# Substitutions in a nanobody modelled against a TIM barrel protein

The target is a xylose isomerase-like TIM barrel domain-containing protein from a Planctomycetaceae bacterium, and the sequence used may represent one domain of it. The site consists mostly of loops, bordered by parts of helices and strands. All structures and binding outcomes here are computed predictions, not experimental measurements.

Target sequence: MRIMVVMPTAATLPLIERKVAEYDIAVAVHNHGPGDKHFPTPGSAYDKIKNLDPRVGLCVDVGHTVRYGDDPYAAIEACADRVYDFHLKDVTSATAKGTTTILGRGVIDMPRLFRTLRKINYPGVLAFEYESEANDPLASVAESAGYARGILAGLDA

Starting nanobody sequence: QVQLVESGGGLVQAGDSLRLACAASGITSSIFAMGWFRQAPGKEREYIARINWVIGNTYYADSVKGRYTISRDNAKNTAYLQMNSLKPEDTANYYCAARVESYKRDDPEDYDYWGQGTQVTVSS

Here is the predicted structure of the unmutated complex.
Amino acid sequence: MRIMVVMPTAATLPLIERKVAEYDIAVAVHNHGPGDKHFPTPGSAYDKIKNLDPRVGLCVDVGHTVRYGDDPYAAIEACADRVYDFHLKDVTSATAKGTTTILGRGVIDMPRLFRTLRKINYPGVLAFEYESEANDPLASVAESAGYARGILAGLDA
Amino acid sequence: QVQLVESGGGLVQAGDSLRLACAASGITSSIFAMGWFRQAPGKEREYIARINWVIGNTYYADSVKGRYTISRDNAKNTAYLQMNSLKPEDTANYYCAARVESYKRDDPEDYDYWGQGTQVTVSS
């Protein structure tokens, strides 16, 4: 089943629920962090969608969660039944001023994050998004991918 | 309403494998998860495994972890339980169940719809 990432308001959730039924698709509500009045954290979205159609779930943005001041590990575990996608990135600080950086160079405990994903038995591909501020974005993506592969190999050992 | 029909039970020898199927019909889009439970004579119904219907993450009771695999075929609205390395203590009536609520746990009272059961007997 294809999963579409969406950024609704609480008022538009009934429309989204009708669309998942009409098209037989899944949607993942994306949390957006400190500036988002509707769904700044995964928990805020979970509270609104946990009783909706099973095809309505969450896309957890770990970077935005950390920038909001939330514990991403606890949030993932609390919402585990509805975690359908991730936007994985590292951030320079756990504040609204934090910016995207290479995985492993930021403040997110990536080994703990990956253990948390394994604990909830997340079956999806670990896709990460990197909005480069570096002069060579291809090198930055390659470093992040290598770092993630190293952690995953260590967890499998 | 959801209806569940199990199949694939039977008599096998210790060490054998067996595959159970659970076909769902009715309003199957309401299903959050499908699970398998078993009940041996004189015992309470025991959780075995669950598969979440949308993204397919799987969960297992410690008693069967590594020996059993739950899977699904969404096109057929069917969940499967592959049981390997069967032991006499796996002898039980096996029930398929469906849960509509995502925030519940894996106790029998958390599941909303149940099949009639299929017997698995493992001889020593």

Numbering is sequential along each chain, without an antibody scheme. Initially, the binder's F32 in CDR1 lies against target P54 and D81. CDR2 spans target P54, R55, Y84, I120, N121 and P123, while S102 in CDR3 hydrogen-bonds to target K50 and R82.

Substitutions always refer to the binder. Each variant is made from, and compared with, the parent sequence, meaning the best design so far.

## 1. S30A + R50L + Y103W

With S30A + R50L + Y103W, predicted binding is much weaker. In the parent, S30 (CDR1) grazes target P54, Y103 (CDR3) skims the surface around target K50 and D81, and R50 (CDR2) has no consistent contact. The variant cannot be placed reliably, and the loss of such light contacts does little to explain why.

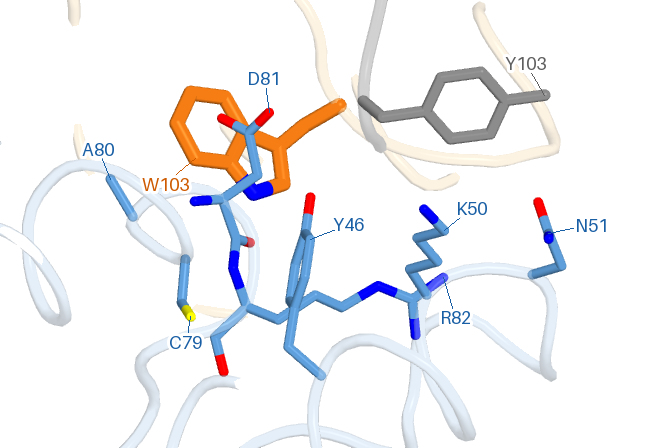
Y103W, overlaid on the parent's pose near target Y46, K50 and D81, with the old side chain gray, the new one orange and target residues blue. The close-ups each come from a single predicted structure, whose polar contacts are dashed; the text goes by what most predictions agree on, which may be fewer bonds.

## 2. S29T + N57D

The pair S29T + N57D is predicted to be very harmful. Binder S29 only brushes target D53, P54 and R55, whereas N57 in CDR2 rests against target N121 and P123. No dependable binding mode emerges. Aspartate may introduce a charge that this neutral patch cannot compensate, though it is not tested alone.

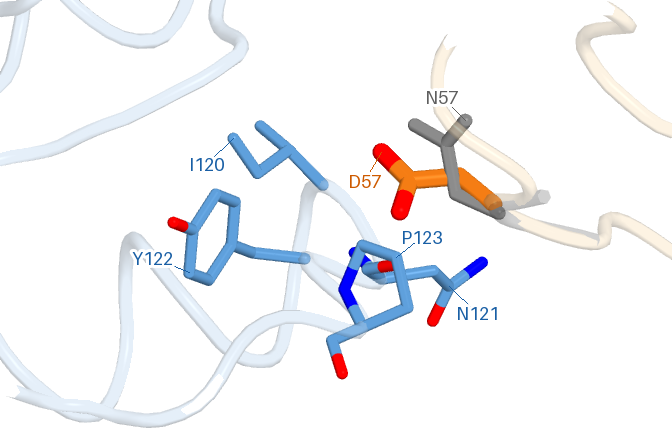
N57D, overlaid on the parent's pose beside target N121 and P123.

## 3. S30Y + F32S + Y103G

Predicted binding is stronger with S30Y + F32S + Y103G. Where serine hardly reached target P54, Y30 lies against target M1, P54 and R55. The smaller S32 keeps target P54 but relinquishes D81, which now hydrogen-bonds to the backbone of binder G103. Binder S102 loses its bond to the target K50 backbone.

The broad ring at position 30 and a closer approach by the CDR3 backbone plausibly outweigh these losses. The variant becomes the parent sequence.

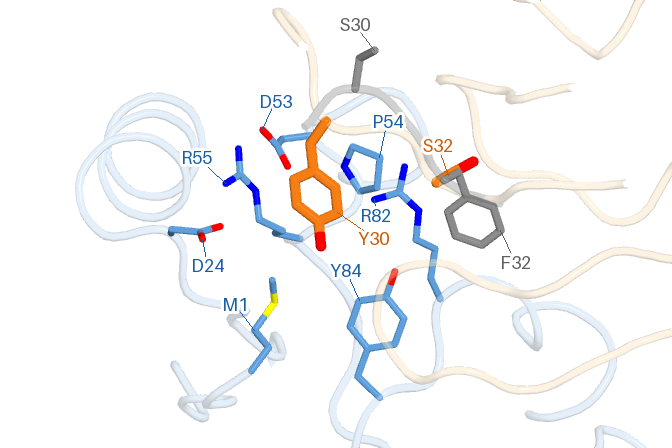
S30Y + F32S with target M1, P54 and R55.

## 4. T58V + Y59F + V100L

The variant T58V + Y59F + V100L is expected to be a stronger binder, and it is carried forward. V58 retains threonine's backbone hydrogen bond to target N121. F59 still contacts target I120, although removing the hydroxyl ends the hydrogen bond to that residue's backbone. L100, like valine, only grazes target P54, and binder S102 loses its packing against target D81. No new contact accounts for the gain.

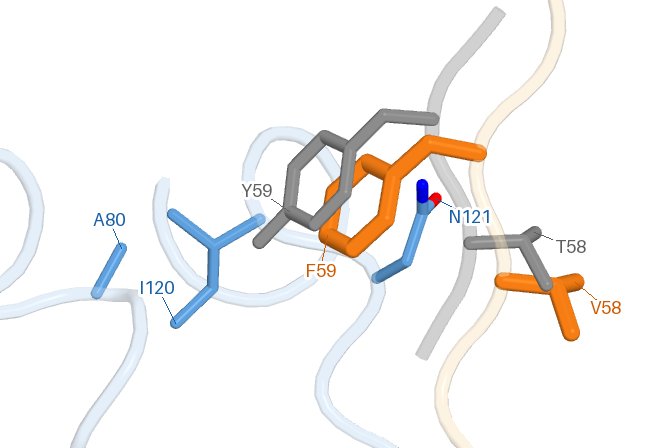
Y59F + T58V beside target I120 and N121.

## 5. R99A + R105Y

Together, R99A + R105Y are predicted to be helpful, and they enter the parent sequence. Neither CDR3 arginine contacts the target consistently. A99 also stays clear, and Y105 just reaches target D81. The clearer change is at binder S102, which regains its bond to the target K50 backbone and adds one to D81, while losing packing against R82. Removing the arginines may let the loop settle differently, an indirect effect.

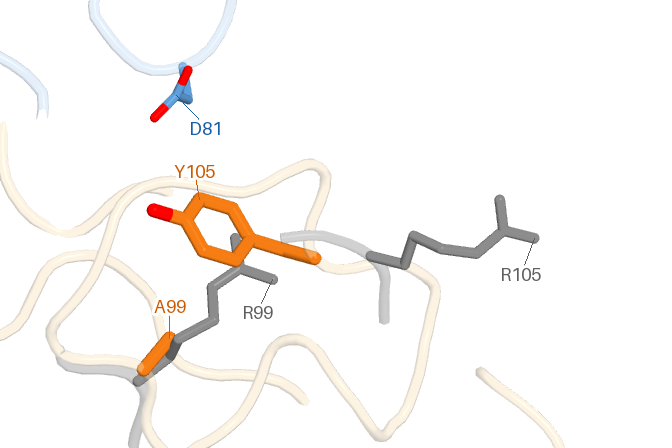
R105Y + R99A with target D81.

## 6. Y30R + G103K

Y30R + G103K makes predicted binding much weaker. R30 trades the tyrosine's contacts with target M1, P54 and R55 for salt bridges to target E17 and D53. K103 only skims target D81, without glycine's backbone hydrogen bond. The new charge pairs apparently do not repay these losses, perhaps because exposed charges are already well solvated.

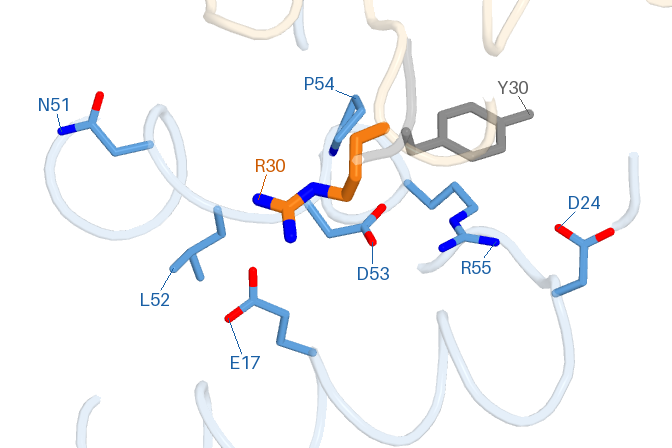
Y30R with target E17, D53, P54 and R55.

## 7. S32T + V54P + N57L

A much weaker binder is expected from S32T + V54P + N57L. In the parent, S32 meets target P54, V54 rests on target P54, R55 and Y84, and N57 hydrogen-bonds to the target I120 backbone. The variant's position is unresolved. Proline may distort CDR2, and leucine lacks asparagine's hydrogen-bonding amide.

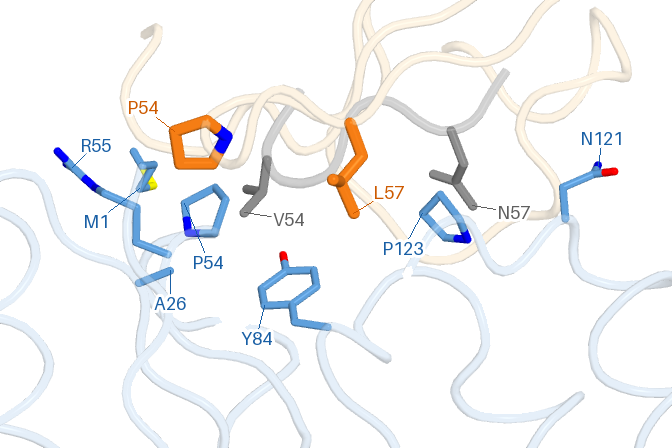
V54P + N57L near target P54, Y84, N121 and P123.

## 8. Y30R + V54F + N57V

For Y30R + V54F + N57V, predicted binding is far weaker. R30 again leaves the tyrosine's patch, pairing with target E17. F54 reaches target M1 but loses Y84. V57 stays against target N121 and P123 without bonding to the I120 backbone, and binder N52 loses its hydrogen bond to the target D81 backbone. Nonpolar contact seems a poor replacement for these polar links.

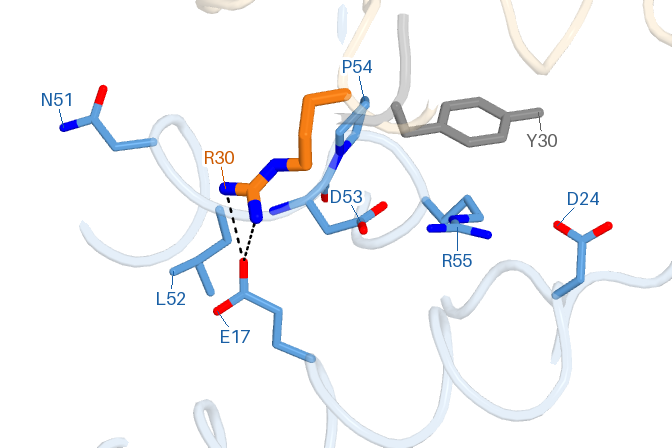
Y30R near target E17 and D53.

## 9. Y30F + I55L + G103P

The combination Y30F + I55L + G103P is predicted to be strongly harmful. F30 preserves the tyrosine's contacts, and L55 adds target Y122 to Y84 and P123. P103, however, has no backbone NH to donate and loses the bond to target D81. Binder N52 and N57 also lose their bonds to the target backbone, and V54 shifts from target P54 to M1. These losses offer a likelier explanation than the missing hydroxyl at position 30.

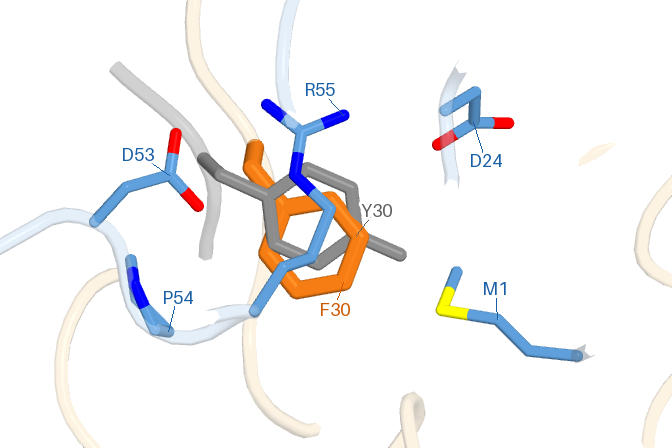
Y30F with target M1, P54 and R55.

## 10. Y30A + S32P + V54I

Predicted binding becomes much weaker on introducing Y30A + S32P + V54I. A30 retains target P54 and R55 but no longer reaches M1. Binder P32 and I54 keep their predecessors' partners, yet G103 loses its hydrogen bond to target D81. A smaller contact surface and a disturbed CDR3 may both contribute.

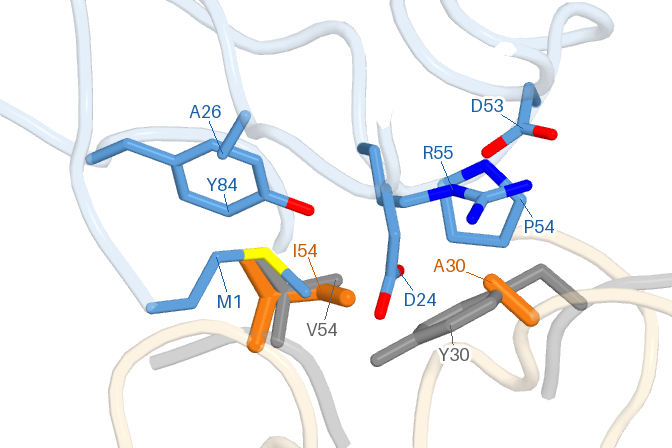
V54I + Y30A with target M1, P54, R55 and Y84.

## 11. F59M + S102D + K104L

F59M + S102D + K104L yields what is expected to be a far weaker binder. The parent's F59 lies against target I120 and N121, S102 hydrogen-bonds to target K50, D81 and R82, and K104 bonds to the target E77 backbone. No reliable complex is obtained. Aspartate at 102 could be repelled by target D81, and leucine cannot replace lysine's donor group.

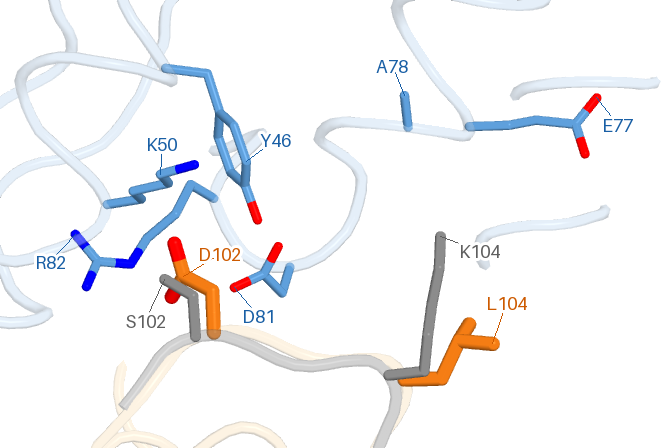
S102D + K104L, overlaid on the parent's pose near target K50, E77, D81 and R82.

## 12. Y30R + F59Y

With Y30R + F59Y, predicted binding is weaker. Y59 keeps the ring's contacts and restores the hydrogen bond to the target I120 backbone. R30 exchanges the tyrosine's patch for salt bridges to target E17 and D53, while binder V54 loses target R55. Since position 59 gives up no contact, arginine is the likelier cause, although neither substitution is isolated.

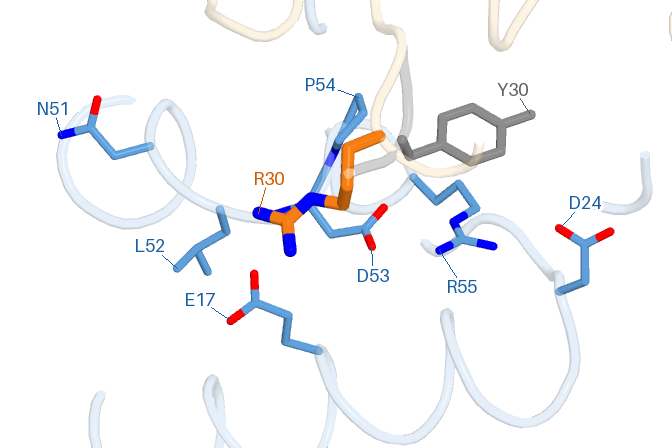
Y30R with target E17, D53 and P54.

## 13. Y30K + I55L + Y105Q

The substitutions Y30K + I55L + Y105Q are predicted to be very harmful. They remove the ring covering target M1, P54 and R55, reshape the side chain against target Y84 and P123, and replace a marginal contact with target D81. The new arrangement is too uncertain to interpret, though lysine may be a poor substitute for a flat ring.

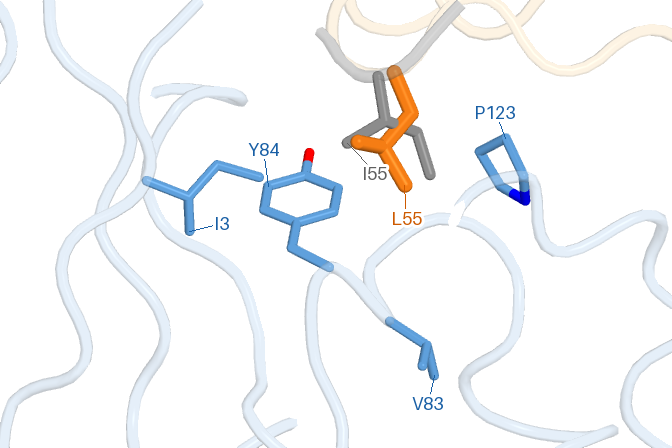
I55L near target Y84 and P123.

## 14. Y30L + V54I + I55V

Y30L + V54I + I55V is expected to be a much weaker binder. L30 makes only glancing contact with target D53 and P54, leaving M1 and R55. Binder I54 also loses target R55, while V55 keeps Y84 and P123. These similar hydrophobic shapes cover less of the site, suggesting that fit matters as well as hydrophobicity.

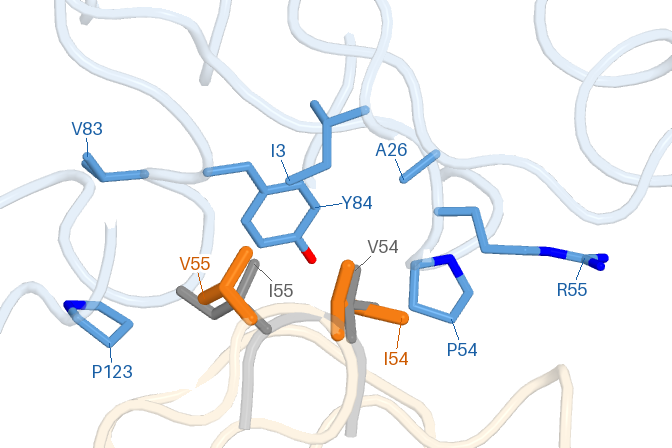
V54I + I55V with target P54, R55, Y84 and P123.

## 15. Y30W + K104A

Predicted binding is far weaker for Y30W + K104A, and the nanobody has no well-defined placement. Tryptophan may be too bulky for the tyrosine's position against target M1, P54 and R55. Alternatively, alanine's inability to reproduce the lysine's hydrogen bond to the target E77 backbone may be responsible.

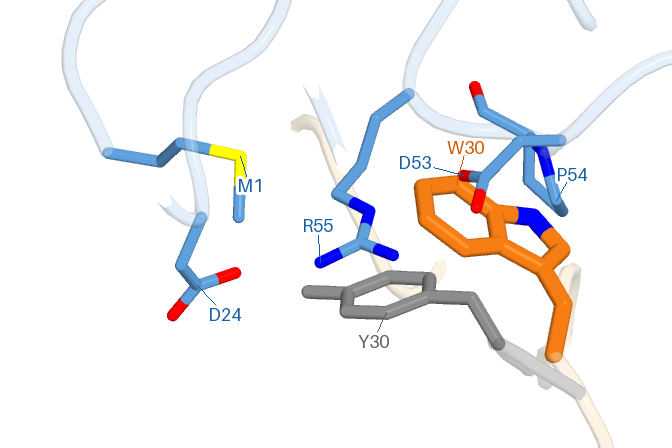
Y30W, overlaid on the parent's pose near target M1, P54 and R55.

## 16. Y30G + S32Y

Introducing Y30G + S32Y is predicted to be strongly harmful. G30 keeps only faint contact with target D53, P54 and R55. Y32 retains target P54 and gains packing and a hydrogen bond at D81, which binder S102 also lies against. However, binder N52 and N57 lose their bonds to the target backbone, and V54 leaves target P54. A ring at position 32 may displace CDR2 in this parent.

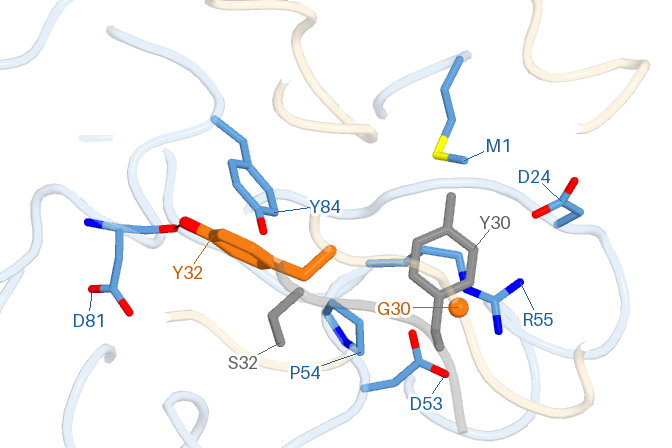
Y30G + S32Y with target P54, R55 and D81.

## 17. I31N + V54P + I55W

I31N + V54P + I55W leaves predicted binding much weaker. Binder I31 only brushes target P54, but V54 and I55 together cover target P54, R55, Y84 and P123. No trustworthy pose results. A proline constraint beside a bulky tryptophan could disrupt this closely fitted stretch of CDR2.

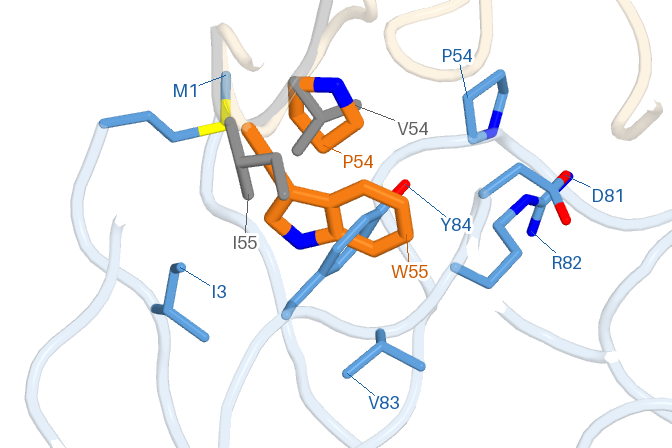
I55W + V54P, overlaid on the parent's pose near target P54 and Y84.

## 18. F59W + L100M + Y105I

A far weaker binder is expected from F59W + L100M + Y105I. W59 only skims target I120 and N121, where phenylalanine sat closely, and binder N57 loses its packing against N121. M100 remains marginal at target P54, and I105 loses the light contact with target D81. The larger ring may fit poorly at this edge of the interface.

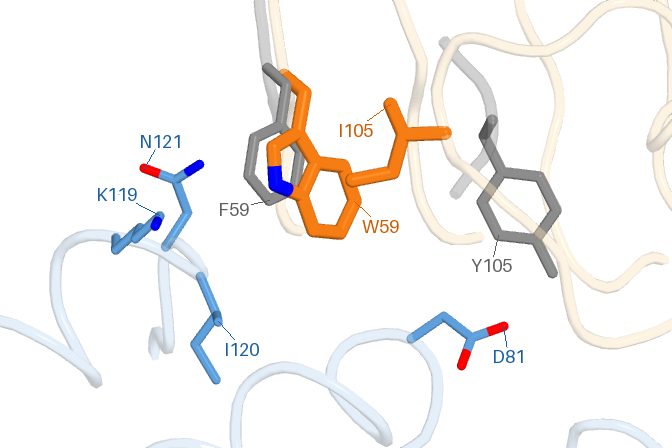
F59W + Y105I with target D81, I120 and N121.

## What the predictions favor at this site

The best design is variant 5, which accumulates S30Y + F32S + T58V + Y59F + R99A + V100L + Y103G + R105Y. Its predicted binding is much stronger than that of the starting nanobody, and its interface is modelled with confidence.

Final nanobody sequence: QVQLVESGGGLVQAGDSLRLACAASGITSYISAMGWFRQAPGKEREYIARINWVIGNVFYADSVKGRYTISRDNAKNTAYLQMNSLKPEDTANYYCAAALESGKYDDPEDYDYWGQGTQVTVSS

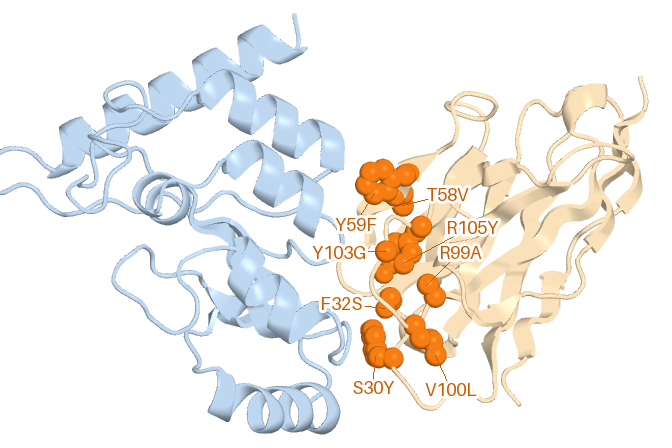
The final complex, with the target pale blue, the binder pale orange and side chains that differ from the start as orange spheres.

Because substitutions are always combined, preferences at single positions remain inferences. In CDR1, the predictions favor tyrosine at 30, covering target M1, P54 and R55, with a small serine at 32. In CDR2, they favor the branched hydrophobic V54 and I55 across target P54, R55, Y84 and P123, and phenylalanine at 59 against target I120 and N121.

Hydrogen bonds involving backbone atoms complete the interface. Binder N52 bonds to target D81, N57 to target I120, and the V58 backbone to target N121. In CDR3, the favored arrangement is a small, neutral S102 bonding to target K50, D81 and R82, glycine at 103 bonding to target D81, and lysine at 104 reaching target E77.

The predictions disfavor variants with a positive charge at binder position 30, even when it forms salt bridges, as well as those with aspartate at 57 or 102, proline at 32, 54 or 103, or tryptophan at 30, 55, 59 or 103. Above all, they favor keeping the tyrosine's contact surface and the surrounding hydrogen bonds intact together.